Fitting a nanobody to a helix and loop on a UPF0102 protein

A site that mixes nonpolar side chains with exposed backbone poses two chemical problems at once. A binder has to cover the hydrocarbon closely, and it also has to replace the hydrogen bonds that the backbone would otherwise make with water. The UPF0102 protein H8709_01705, from Eubacteriales, offered such a site to a nanobody of 113 residues. All structures and effects on binding described here came from calculation, and none from experiment.

The target sequence was: MSRRDTGRLGEDVCGKVLAAAGYQIVARNYHSRYGEIDLIAQKDGVLAFVEVKARREDSIALPREFVDIKKQRKIIKTALSYLSVTGSPLQPRFDVFEVCLDPSTGKVSGTQHIENAFEAGDIDEIF

The starting nanobody sequence was: EVQLVESGGGVVQPGGSLRLSCVASRILSWPRGLAWYRQTPGNQRDWLATISSGGNTAYADSVKGRFTVSRDNAKNTVYLQMNSLRPEDTALYYCRDQLGIYWGQGTLVTVSS

Predicted structure:
């Protein structure tokens, strides 16, 4: 399975799991001049900007360590673009959705939705 | 340089009204979504209301019907109109951009007899 196929699988799984959890998916692969956001979803007054990460082996990483600072800055700037275009008044939240893959079959063995993986207020020099 | 400045806080009796202002620095991208928060001693800051760049609004249940957020884009200003004030509304009131990149310094509202 190619890296592109793995990324597409992870995003498809994320969309299905979030929809089953009551989220409305409002954008997929949203692009701005600064970067992209894998999935944007909303529920209960929250607008979630979701980064999808695939993991193939046991690893011990804190949720914030899944997305490096440079990527966090790009996601935040892209989120600003989304808010400017749509005029949404919802509360932003930056999430990670982890997809665990069985290394022998390449199939999804589990998922984890990590809410509030990072906050814009914790990041210096976004602009 | 300070990007967001709140004003309009003061002392008011229960049942009274106040209007808070949040002026954004001209160097911020404008129009921009802004939100109001408040904080009481020993507690986390609570979200109250958001007004988006396009003027769409959202309110916390605790203030719906009593507080109104509005904006004047020509002045880079967002307002919070607070009516029917209660002693439990006593707090430091902060404005913040919708994403949480910038915070104001806060303005104190005291509601007491």
């Amino acid at each position: 399975m190619s890296r592109r196929d793995t990324g597409r699988l992870g995003e498809d799984v994320c969309g299905k799991v979030l929809a089953a959890a009551g989220y409305q998916i409002v954008a997929r692969n949203y692009h701005s001049r600064y970067g992209e956001i894998d999935l944007i979803a909303q529920k209960d007054g929250v607008l979630a900007f979701v980064e999808v990460k695939a993991r193939r082996e046991d690893s011990i990483a804190l949720p914030r360590e899944f997305v490096d600072i440079k990527k966090q800055r790009k996601i935040i700037k892209t989120a600003l673009s989304y808010l400017s275009v749509t005029g949404s008044p919802l509360q932003p939240r930056f999430d990670v959705f982890e997809v665990c893959l069985d290394p022998s079959t390449g199939k999804v063995s589990g998922t984890q939705h990590i809410e509030n993986a990072f906050e814009a207020g914790d990041i210096d020099e976004i602009f | 340089e300070v990007q967001l400045v709140e004003s309009g806080g003061g002392v008011v009796q229960p049942g009274g009204s106040l209007r808070l202002s949040c002026v954004a620095s001209r160097i911020l991208s404008w129009p921009r979504g802004l939100a109001w928060y408040r904080q009481t001693p020993g507690n986390q800051r609570d979200w109250l209301a958001t007004i988006s760049s396009g003027g769409n609004t959202a309110y916390a249940d605790s203030v719906k019907g009593r507080f109104t957020v509005s904006r004047d884009n020509a002045k880079n200003t967002v307002y919070l109109q607070m009516n029917s004030l209660r002693p439990e509304d006593t707090a430091l009131y902060y404005c913040r951009d919708q994403l949480g990149i910038y915070w104001g310094q806060g303005t104190l509202v005291t509601v007491s007899s």

Residues are numbered sequentially along each chain, without an antibody numbering scheme. In the starting model, the nanobody's CDR2 lay against the target loop from Gly87 to Leu90. CDR3 reached the preceding helix, the following strand and the target's C-terminal tail, while Arg32 of CDR1 rested on target Leu80. Each design made one substitution in the best nanobody so far, called the reference, and was compared with it.

The first design changed Leu99 to Lys in CDR3. The leucine had nestled among the target's Leu80, Leu83, Pro92 and Phe94. The substitution was marked by a large drop in predicted affinity, and the complex could not be modelled with confidence. A charged amino group is costly to strip of water, and this nonpolar cluster probably offered nothing in return.

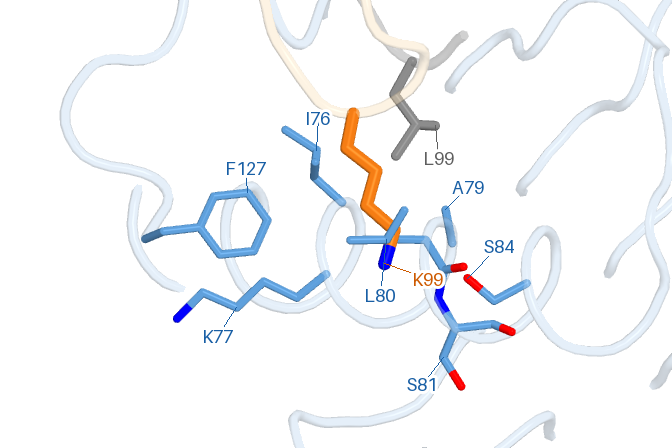
Leu99 to Lys, overlaid on the reference pose near Ile76, Leu80 and Ser84, with the old side chain gray, the new one orange and target residues blue. The close-ups each come from a single predicted structure, whose polar contacts are dashed; the text goes by what most predictions agree on, which may be fewer bonds.

In CDR2, the next design changed Ser52 to Ile. The serine had donated a hydrogen bond to the backbone of target Gly87 and lain against both Gly87 and Pro89. What this did to predicted binding was weaken it greatly. No reliable pose emerged, but isoleucine is bulkier and has no hydroxyl, so either crowding or the missing bond could have been responsible.

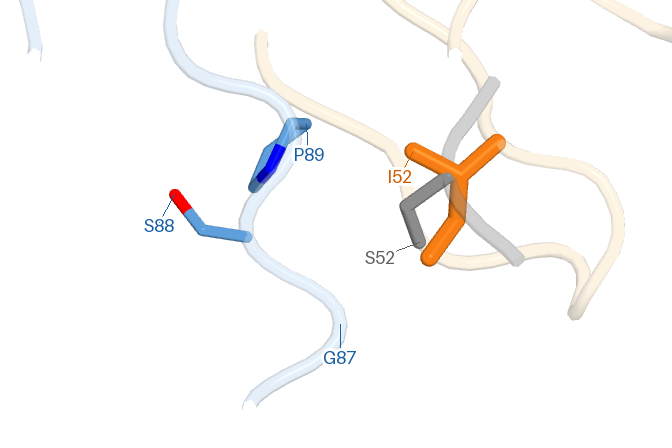
Ser52 to Ile, beside target Gly87, Ser88 and Pro89.

Gln98 to Ile altered a CDR3 residue that had packed against target Leu83 and Pro92 while hydrogen bonding to the backbone of Ser88 and Leu90. With isoleucine there, affinity was expected to fall sharply, and the binding geometry became uncertain. Isoleucine might have suited the nonpolar neighbors, but it could not replace the amide as a partner for the loop's backbone.

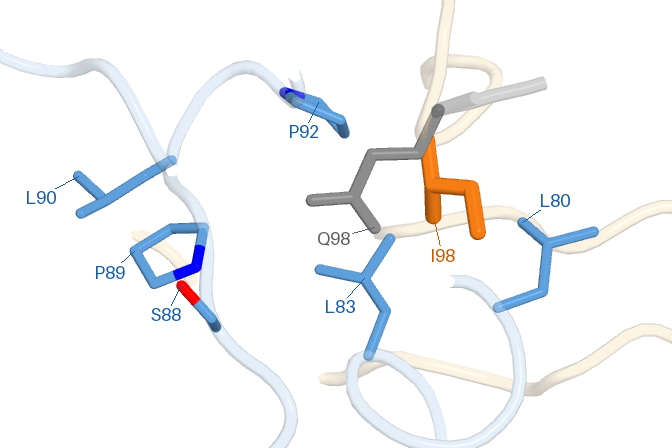
Gln98 to Ile, with target Leu83, Ser88, Leu90 and Pro92.

Ser52 to Asn put a polar amide in place of the hydroxyl that bonded to target Gly87. The calculation signaled a large loss of affinity and gave no dependable pose. Since asparagine can form hydrogen bonds, polarity alone appeared insufficient, and the short reach of serine probably mattered too.

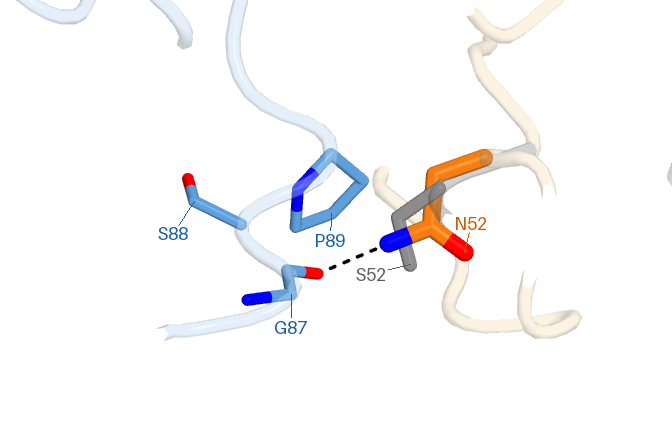
Ser52 to Asn, next to target residues Gly87 to Pro89.

Gly100 to Asn added a side chain in CDR3, where the glycine had formed a backbone-to-backbone hydrogen bond with target Gly121. Its effect on modelled binding was to weaken it. The asparagine only grazed Gln91 and Gly121, and the nanobody's Ile101 lost contact with target Ile126, although its Trp30 gained contacts with target Tyr34, Leu80 and Ser81. Glycine may have allowed a backbone shape or close approach that a side chain hindered. The starting nanobody remained the reference.

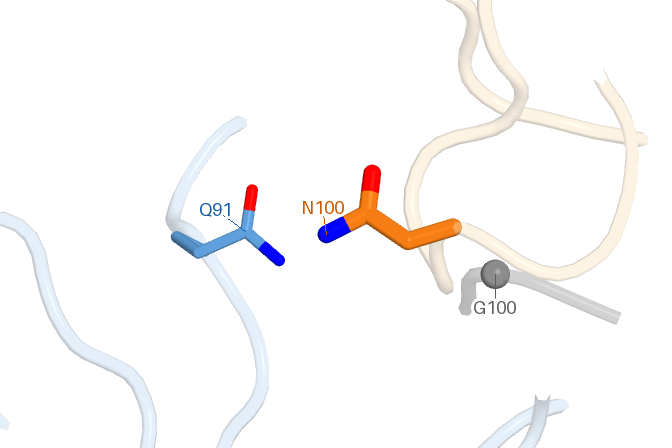
Ala-free glycine position 100 substituted by Asn, shown with target Gln91.

Ala58 to Thr enlarged a CDR2 residue whose methyl group had rested on target Pro89. Given this substitution, affinity was predicted to increase. The threonine still packed against Pro89, so the gain involved no new partner at this position and may have come from covering the proline ring more fully. This design became the reference, and Thr58 was carried forward.

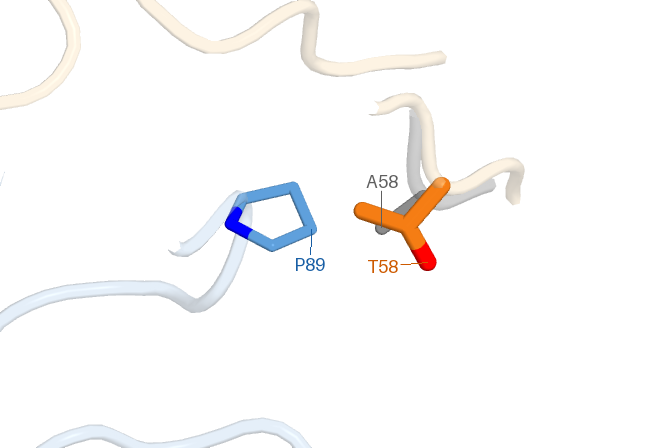
Ala58 to Thr, alongside target Pro89.

Gly100 to Arg followed, at a position that in the new reference only brushed target Gly121. Predicted affinity registered a steep decline, and the nanobody could not be placed confidently. The target's tail carries acidic residues, but any attraction to arginine apparently failed to offset the cost of replacing glycine.

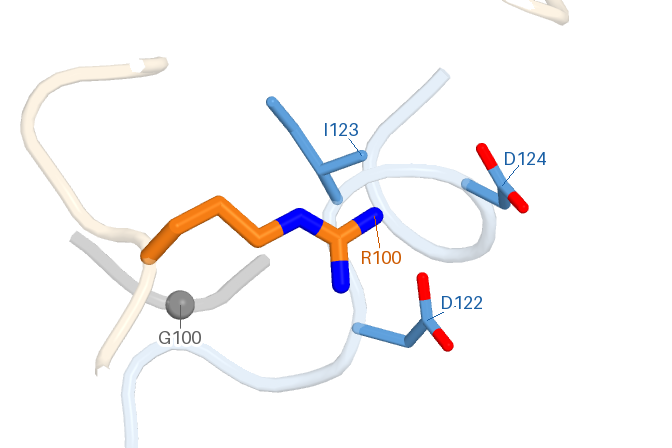
Gly100 to Arg, near target Asp122, Ile123 and Asp124.

Tyr102 to Asp exchanged a CDR3 ring, which had made only glancing contact with target Phe127, for a small acid. The result was much weaker computed binding. The aspartate made no lasting contact with the target, and the nanobody's Thr50 lost a hydrogen bond to target Gln91. The tyrosine's slight contact hardly explained so large an effect. The ring may have supported CDR3 itself, or the new charge may have been repelled by the acidic tail.

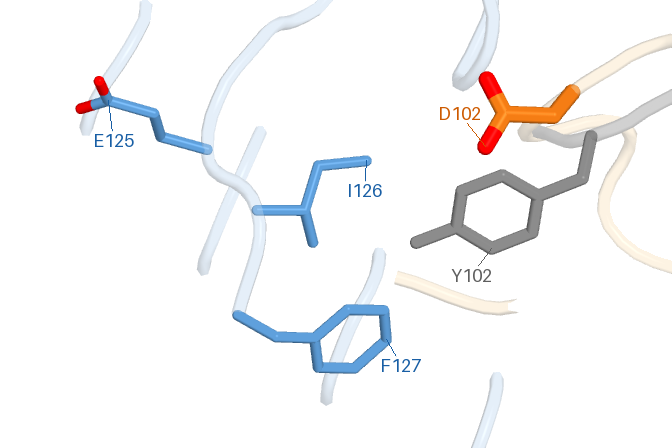
Tyr102 to Asp, with target Glu125, Ile126 and Phe127.

Ser52 to Asn was then tried in the reference containing Thr58, where the serine still bonded to target Gly87 and packed on Gly87 and Pro89. With asparagine present, affinity was again expected to fall a long way, and the pose was again unresolved. The improvement at position 58 did not seem to make position 52 more tolerant.

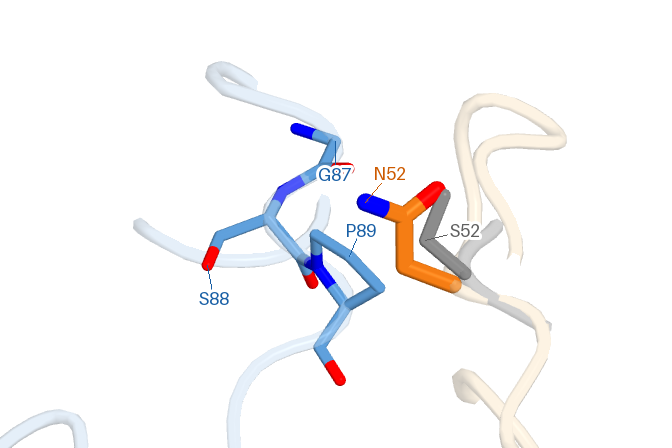
Ser52 to Asn, superposed on the reference pose at target Gly87, Ser88 and Pro89.

Gly100 to Thr placed a small, branched side chain at the position that skimmed target Gly121. The model indicated far lower affinity and settled on no trustworthy arrangement. Asparagine, arginine and threonine differ widely in size and charge, so their shared penalty suggested that the absence of a side chain was what suited this position.

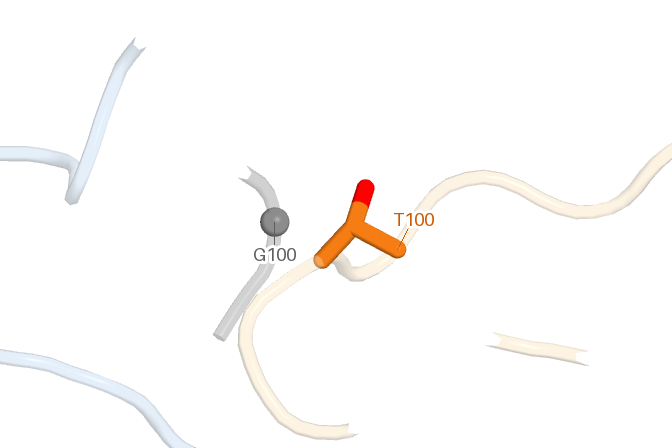
Gly100 to Thr, with no target residue near enough to be drawn.

Asn56 to Lys changed another CDR2 residue that had hydrogen bonded to the backbone of target Gly87 and packed against Pro89. What the lysine did to predicted binding was weaken it severely. It retained the Pro89 contact but not the hydrogen bond, the nanobody shifted on the target, and its Arg32 came away from target Leu80. The short amide had probably helped hold the whole binder in register.

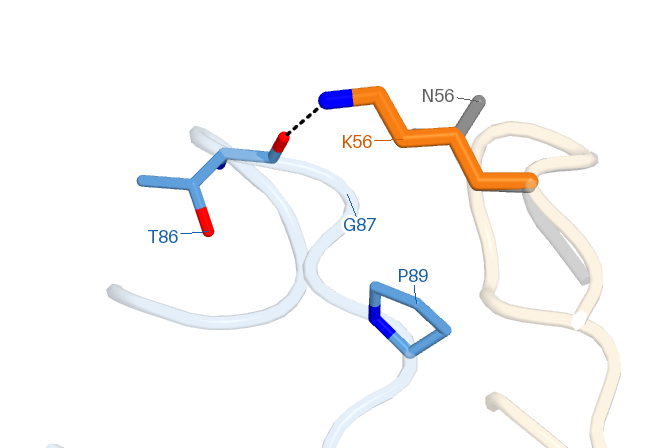
Asn56 to Lys, beside target Thr86, Gly87 and Pro89.

Gly54 to Leu added a nonpolar side chain to a CDR2 position that had no consistent contact with the target. In this case, affinity was predicted to rise. The leucine packed against target Gly87, which has no side chain and so leaves its backbone open to close approach. Covering that surface plausibly extended the interface without displacing the hydrogen bonds from the nanobody's Ser52 and Asn56. The design with Leu54 and Thr58 became the reference.

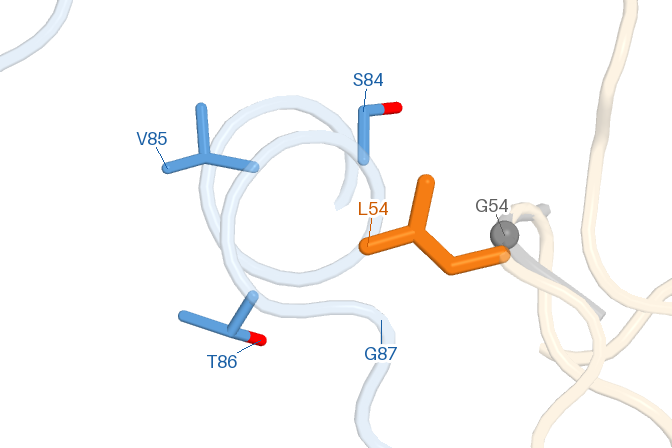
Gly54 to Leu, near target Ser84, Val85, Thr86 and Gly87.

Ser53 to Leu made a similar addition one residue away, where the serine of this reference hydrogen bonded to the backbone of target Leu83. The calculation pointed to lower affinity. The leucine found no steady partner, and the nanobody's Ile101 left target Phe127, while its Trp30 gained a contact with target Leu80. A hydrogen bond had apparently been given up without any local packing in exchange.

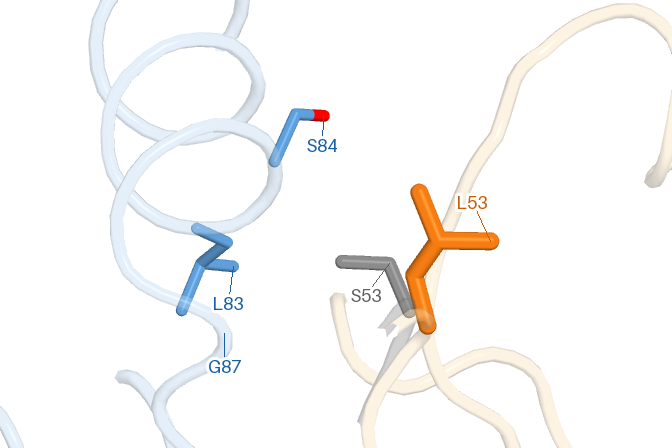
Ser53 to Leu, with target Leu83, Ser84 and Gly87.

Thr58 to Leu further enlarged the side chain resting on target Pro89. Its effect was to weaken modelled binding. The leucine reached Leu90 as well as Pro89, the nanobody's Trp30 met target Leu80, and the backbone of its Pro31 formed a hydrogen bond with target Ser84. These added contacts did not explain the decline. Since threonine had outperformed both alanine and leucine, the position may have favored intermediate size or a hydroxyl group.

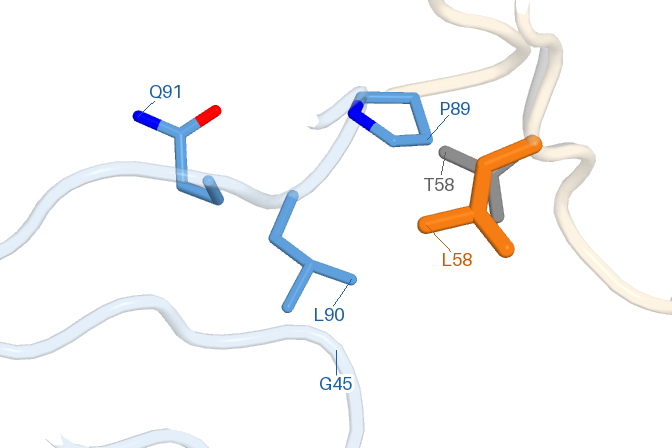
Thr58 to Leu, with target Pro89, Leu90 and Gln91.

Leu34 to Met altered a CDR1 residue that had no regular contact with the target. With this substitution, affinity was expected to stay about where it was. The methionine also stayed out of the interface, and one nonpolar side chain presumably filled the place of the other. The reference kept Leu34.

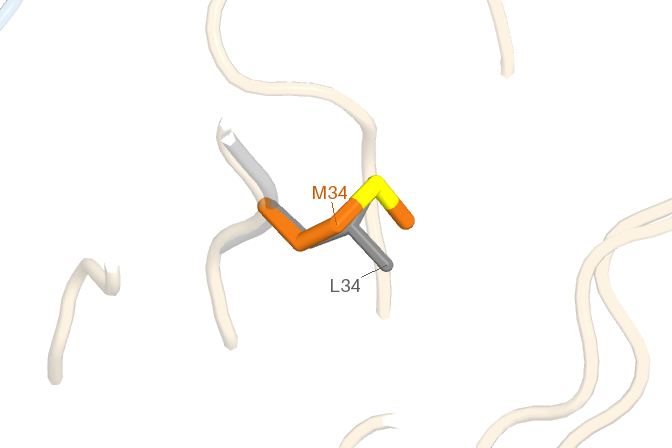
Leu34 to Met, with no target residue within drawing distance.

Ser53 to Tyr moved the hydroxyl that had bonded to the backbone of target Leu83 out to the end of an aromatic ring. Predicted affinity registered a decrease. The tyrosine made no stable contact and the nanobody's Ile101 again lost target Phe127, though Trp30 picked up target Tyr34 and Leu80. Taken with the leucine result, this suggested that the target's helix needed a hydroxyl held close to the binder's main chain.

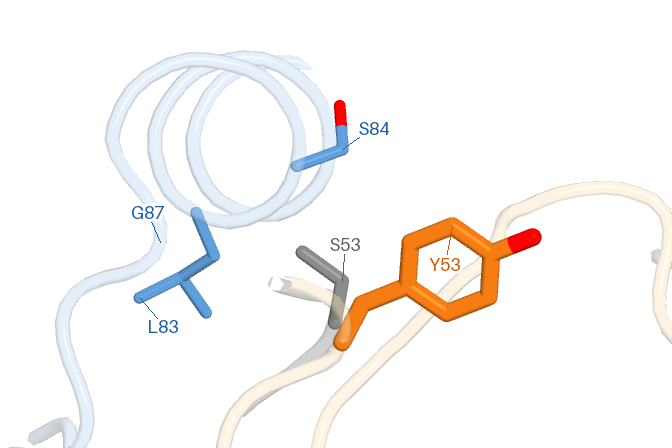
Ser53 to Tyr, beside target Leu83, Ser84 and Gly87.

Ile101 to His made a CDR3 residue more polar where it had packed against target Ala120 and Phe127. What this did to computed binding was weaken it. The histidine lay against Gly121 instead. Elsewhere, the nanobody's Arg32 formed a salt bridge with target Asp124, and its Tyr37 hydrogen bonded to target Gln91. These exposed polar interactions probably did not repay the lost nonpolar packing.

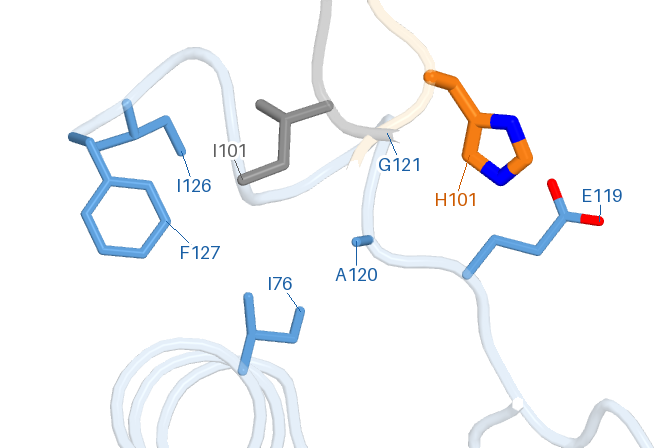
Ile101 to His, among target Ile76, Ala120, Gly121 and Phe127.

Tyr102 to Phe removed the hydroxyl from the ring that lay at the edge of target Phe127. Without it, affinity was predicted to remain roughly the same, and the reference kept its tyrosine. The phenylalanine had no persistent target contact. Set against the aspartate result, this implied that the hydroxyl was dispensable and that keeping a ring, or avoiding a negative charge, mattered more.

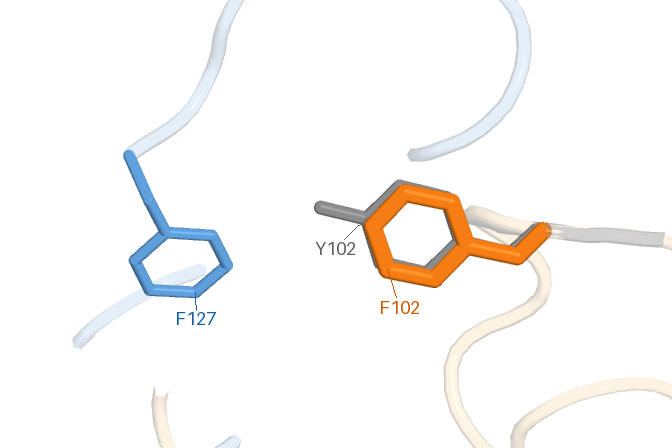
Tyr102 to Phe, shown with target Phe127.

Ser52 to Glu introduced a longer, acidic side chain where the serine bonded to target Gly87 and touched Pro89. The model signaled a large fall in affinity and yielded no credible pose. A carboxylate cannot donate a hydrogen bond to a backbone carbonyl. Glutamate, asparagine and isoleucine are also all larger than serine, making limited room the simplest common explanation.

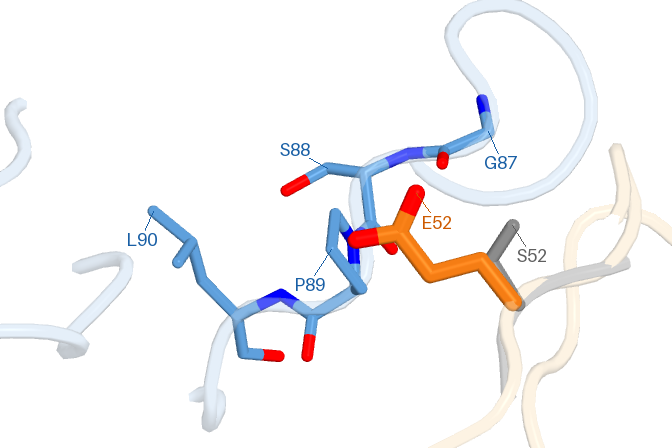
Ser52 to Glu, overlaid on the reference pose beside target residues Gly87 to Leu90.

The best design overall therefore carried two substitutions, Ala58 to Thr and Gly54 to Leu, both in CDR2. Its interface was modelled with confidence, and its predicted binding was far better than that of the starting nanobody.

Its sequence was: EVQLVESGGGVVQPGGSLRLSCVASRILSWPRGLAWYRQTPGNQRDWLATISSLGNTTYADSVKGRFTVSRDNAKNTVYLQMNSLRPEDTALYYCRDQLGIYWGQGTLVTVSS

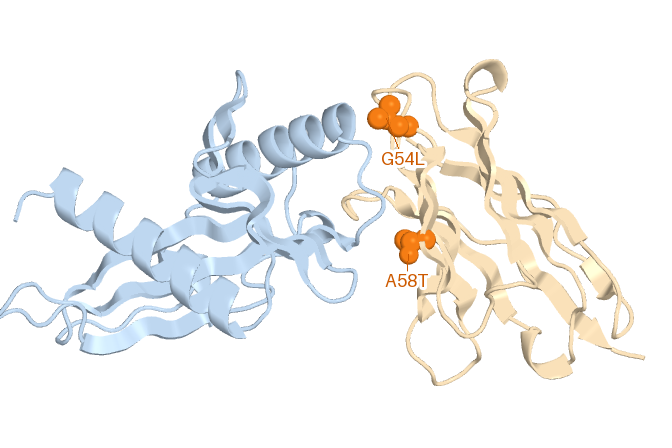
The whole final complex, with the target pale blue, the nanobody pale orange and the side chains that differ from the start as orange spheres.

For this target, the predictions favored precisely placed, uncharged polar groups facing the exposed backbone. The nanobody's Ser52 and Asn56 served target Gly87, Ser53 served Leu83, and Gln98 served Ser88 and Leu90. They favored nonpolar side chains in CDR3, with Leu99 in the cluster of target Leu80, Leu83, Pro92 and Phe94, and Ile101 against Ala120 and Phe127. Between those two they preferred glycine, and at position 102 an aromatic ring. Modest added packing was rewarded around the loop, through Leu54 on target Gly87 and Thr58 on Pro89. The changes to avoid, by the same predictions, were larger residues at 52 and 53, charges at 56, 99 and 102, loss of the amide at 98, a side chain at 100, a polar ring at 101 and leucine at 58, even when a substitution brought extra contacts elsewhere.